Designing a minibinder against a HicB family antitoxin

The target is a type II toxin-antitoxin system HicB family antitoxin from Phyllobacteriaceae.

Target sequence: MRIEHVALIHRLEDRRFRVSFPDVPQCIGTGGTPRRAVRSGRAALRKHIDSCVRRGSQLPVRSCFGPDIGDAFAMVFIAVECRERGGPTDGDPRTR

Starting binder: QSLVQRLQDGAKAKLENGKTYGKYTIRALLNEKTGTVYFVFQTKAPKDIKKATLIVNGKTYVEELIPALDPDEDEDEVETVATFRINLKELLQ

Every structure and outcome here comes from computational prediction, and none has been confirmed by experiment.

What does R27H do in the binder's second strand? It is predicted to be harmful. Arginine forms a salt bridge with target E4 and rests against F77, despite the target's positive R2 and R62 nearby. Histidine keeps the F77 contact but offers E4 only a hydrogen bond, which suggests that the charge pair matters. The starting design remains the incumbent, the best so far.

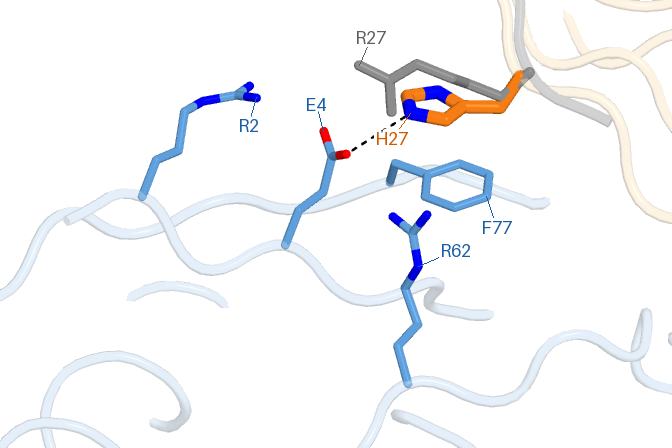
R27H, with the old side chain gray, the new one orange, and target R2, E4, R62 and F77 blue. Throughout, dashed lines are the polar contacts of just the one model drawn; the text counts only contacts that most of the models share.

How does the loop respond to A68I+L69F? The pair is predicted to be harmless but brings no gain, so it is dropped. Isoleucine reaches target V38 and V76, while phenylalanine leaves V76 for target R42. Binder D70 also loses a hydrogen bond with target R35, so gains and losses may cancel.

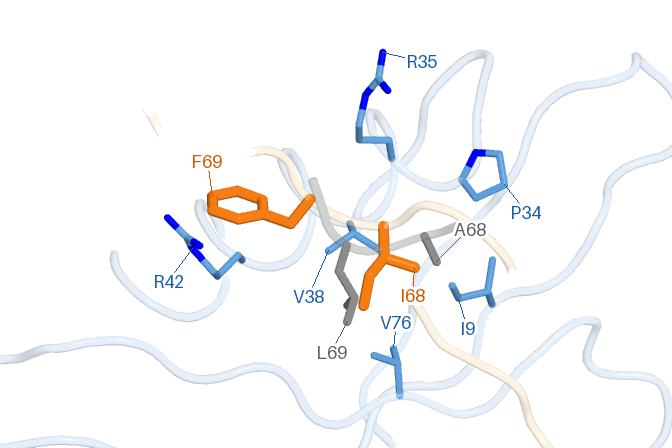
A68I+L69F with target I9, P34, R35, V38, R42 and V76.

What about L29K+P67Y? This candidate is expected to hurt badly. Binder L29 lies against target V6, G66 and F77. Lysine brings a positive charge near target R62, and binder L30 and N31 lose their hydrogen bonds to the target's G66 backbone. Loop position 67 only grazes the target either way, making lysine the likelier cause, though it is not tested alone.

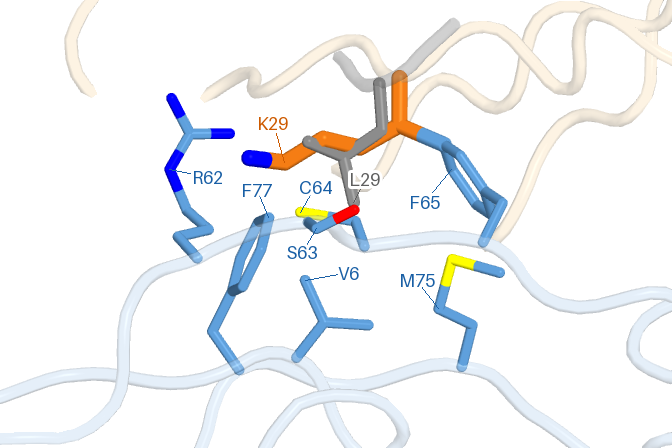
L29K with target V6, R62, S63, C64, F65, M75 and F77.

How does L29N+R85A fare? It is predicted to be very harmful, and the binder can no longer be placed reliably. The substitutions remove the hydrophobic leucine and a sixth-strand arginine that touches target I69 and hydrogen-bonds to the G70 backbone. Their effects cannot be separated.

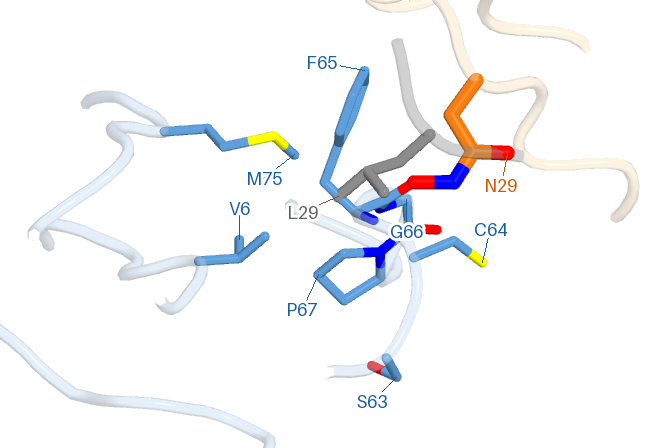
L29N with target V6, S63, C64, F65, G66, P67 and M75.

What happens with R27F? It is expected to hurt greatly. The ring still meets target F77 but cannot pair with E4, and binder Q42 and L69 lose touch with target V76. Hydrophobic contact alone seems a poor replacement for the salt bridge.

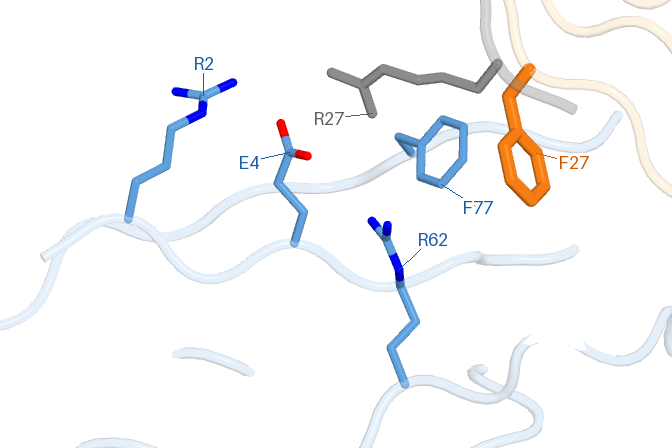
R27F with target R2, E4, R62 and F77.

What comes of L30Y+R85Q? It is predicted to be helpful and becomes the incumbent. Tyrosine keeps leucine's main-chain hydrogen bond with target G66. Glutamine stays against target I69 while giving up arginine's charge and its bond to target G70. These contacts do not explain the gain.

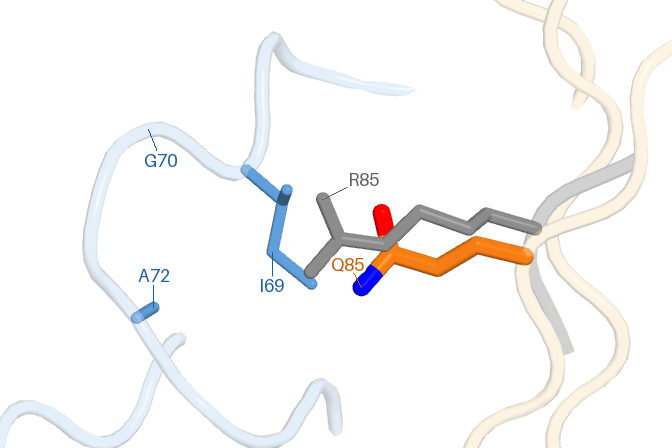
R85Q with target I69, G70 and A72.

How does R27I compare? It is predicted to be very harmful, leaving no trustworthy model of the complex. Isoleucine cannot form the salt bridge with target E4, a loss it shares with histidine and phenylalanine here.

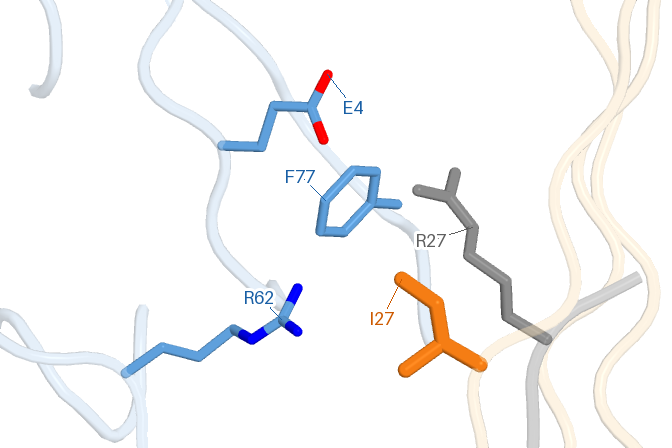
R27I with target E4, R62 and F77.

What is the effect of N31Q+A68I? It is expected to hurt. The longer glutamine trades asparagine's hydrogen bond to the target's G66 backbone for contact with target D68. Isoleucine reaches target V76 as binder L69 loses it. The missing hydrogen bond is a plausible cause, though the pair leaves this open.

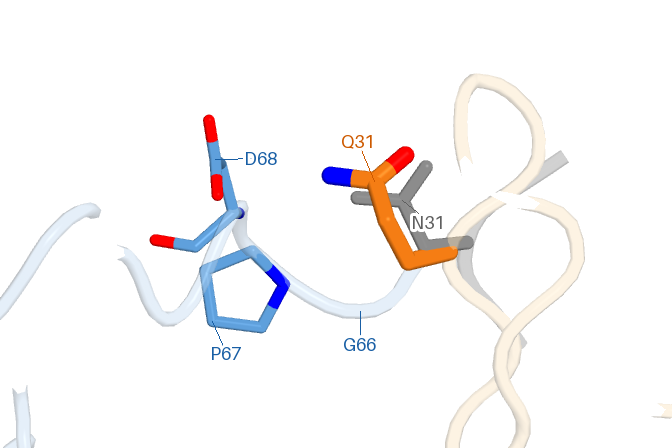
N31Q with target G66, P67 and D68.

What does A68V do? It is predicted to be harmless, and the incumbent stays. Valine meets V38 on a target helix that alanine only brushes, but binder L69 slips off target V76, perhaps offsetting the gain.

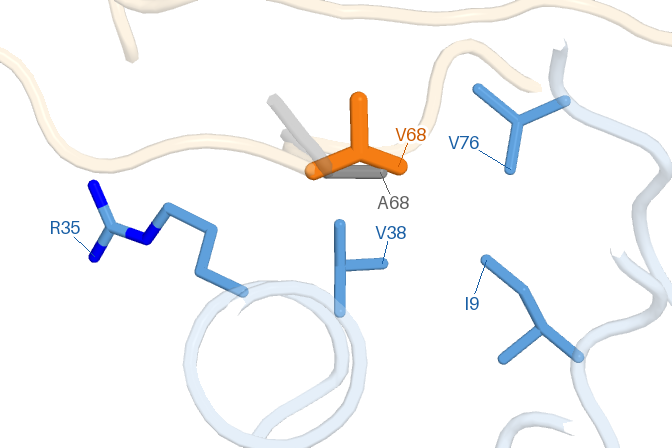
A68V with target I9, R35, V38 and V76.

And A68I+L69A? This candidate is expected to help, and both substitutions are carried forward. Isoleucine settles against target V38, while alanine gives up leucine's contact with target V76. Since A68I brings no gain beside phenylalanine, a large residue at 68 may need a small neighbour, but neither substitution can be credited alone.

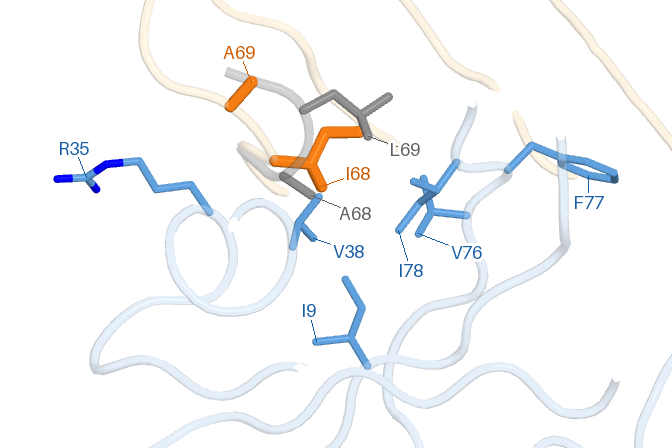
A68I+L69A with target I9, R35, V38, V76, F77 and I78.

What follows from the reversal Y30L? It is predicted to be harmless, and the incumbent keeps tyrosine. Either residue bonds to target G66 through its backbone, so the side chain appears to matter little. That points to R85Q as the likely source of the earlier gain.

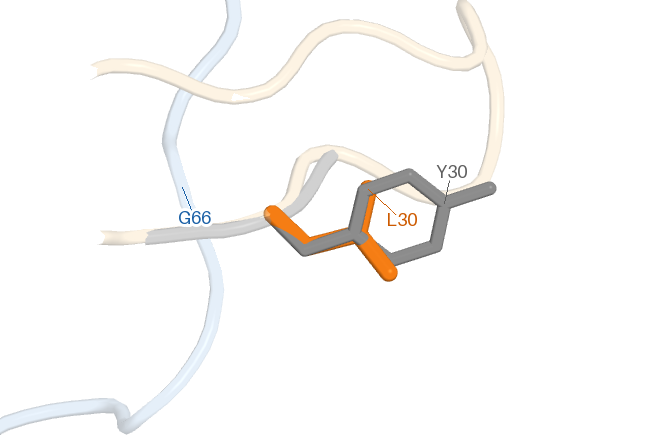
Y30L with target G66.

How does I66T+T83W turn out? It is expected to make little difference and is not kept. In the sixth strand, tryptophan exchanges threonine's hydrogen bond to the target's M75 backbone for broader contact across I69, A74 and M75. Binder T66 retains target F73 but loses P34, and binder Y30 loses its bond to target G66. These losses may offset the added packing.

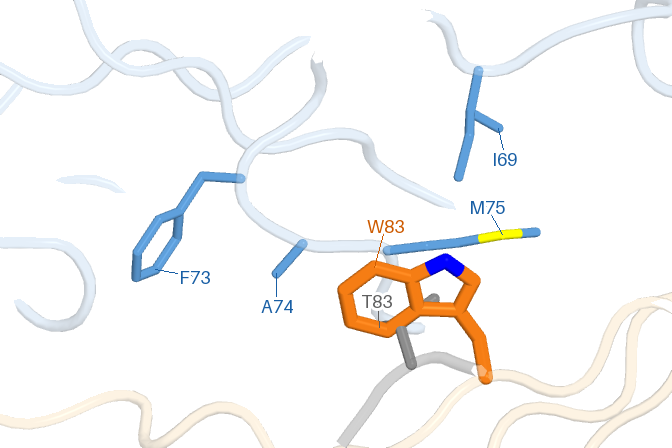
T83W with target I69, F73, A74 and M75.

What about T83F? It is predicted to be helpful and joins the incumbent. Phenylalanine also gives up the hydrogen bond to target M75, but it spans target I69, F73, A74 and M75 while the binder's Y30 bond survives. Covering this hydrophobic patch appears to be worth more than the polar contact.

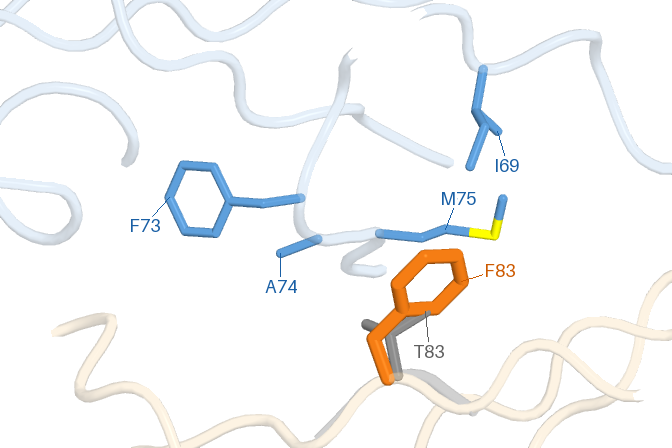
T83F with target I69, F73, A74 and M75.

What do the loop substitutions N17D+I68L do? They are expected to hurt severely. Binder position 17 has no lasting contact before or after. Leucine loses isoleucine's contact with target V38, and new bonds from binder D70 to target T33 and R36 apparently fail to compensate. Side-chain shape at 68 may matter, although an indirect effect of N17D remains possible.

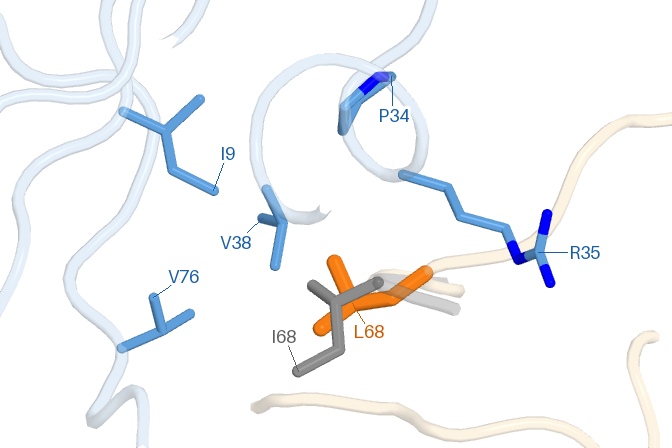
I68L with target I9, P34, R35, V38 and V76.

Where does L29F+F83A lead? It is predicted to be very harmful. Phenylalanine at 29 keeps target V6 and F77 but shifts from F65 and G66 to C64 and M75. Alanine at 83 scarcely reaches the patch its predecessor covers. Uncovering that patch probably contributes, and the shift at 29 may too.

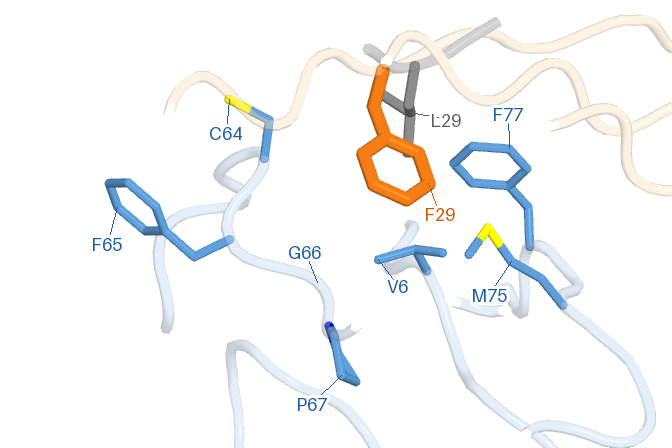
L29F with target V6, C64, F65, G66, P67, M75 and F77.

How does N31D+I68L do? It is expected to hurt. In the incumbent, N31 hydrogen-bonds to target D68 and the backbone of G66 and P67. Aspartate lacks asparagine's donor group and keeps none of these bonds. Leucine again loses target V38, so either substitution could be responsible.

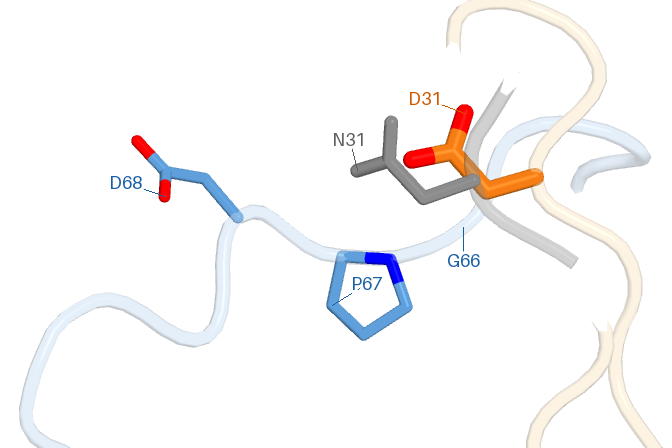
N31D with target G66, P67 and D68.

What results from R27L+V40W? It is predicted to be very harmful, with no dependable placement of the binder. Leucine cannot pair with target E4, and tryptophan may crowd target M75 and F77, where the third-strand valine fits. The other substitutions at 27 suggest that losing arginine could suffice.

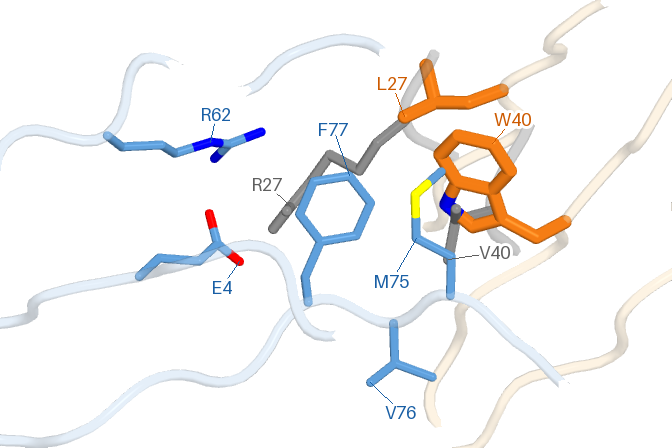
R27L+V40W with target E4, R62, M75, V76 and F77.

What does Q42F do in the third strand? It is expected to hurt greatly. Glutamine lies along target V76 and F77 and hydrogen-bonds to the F77 backbone. Phenylalanine cannot make that bond and finds no stable contact instead, which probably explains the decline.

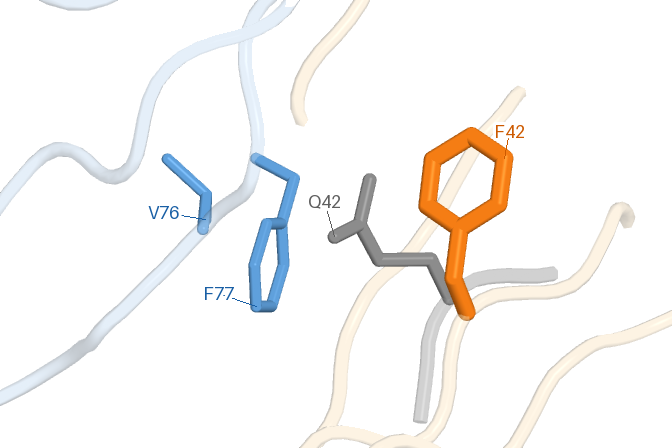
Q42F with target V76 and F77.

The best design overall carries L30Y+A68I+L69A+T83F+R85Q. It is predicted to be far better than the start, with a confidently modelled interface.

Final binder: QSLVQRLQDGAKAKLENGKTYGKYTIRALYNEKTGTVYFVFQTKAPKDIKKATLIVNGKTYVEELIPIADPDEDEDEVETVAFFQINLKELLQ

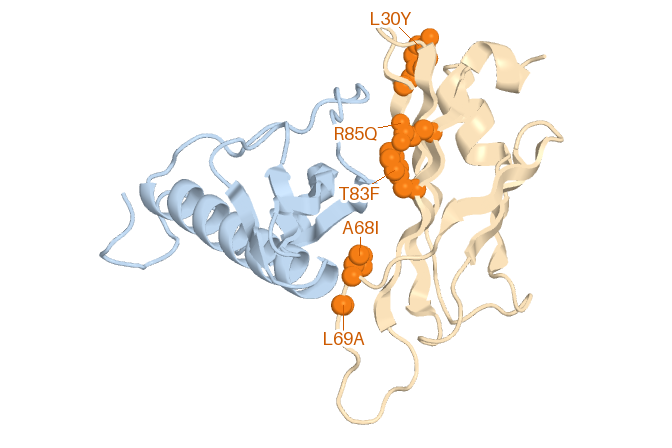
The final complex, with the target pale blue, the binder pale orange and the substituted side chains as orange spheres.

What does this target want from a binder? The predictions favor polar anchors around a hydrophobic centre. On the binder, arginine at 27 pairs with target E4, the backbone at 30 and asparagine at 31 hydrogen-bond to the target's loop around G66, and glutamine at 42 bonds to the target's F77 backbone. Between them, binder L29, Y38 and V40 cover target V6, P67, M75 and F77.

The predictions also favor phenylalanine at 83 over target I69, F73, A74 and M75, isoleucine at 68 against target V38 with alanine beside it, and probably glutamine at 85. They disfavor replacing binder R27 or putting phenylalanine at 42. On the less certain evidence of paired substitutions, they also argue against polar residues at 29, glutamine or aspartate at 31, leucine at 68 and alanine at 83.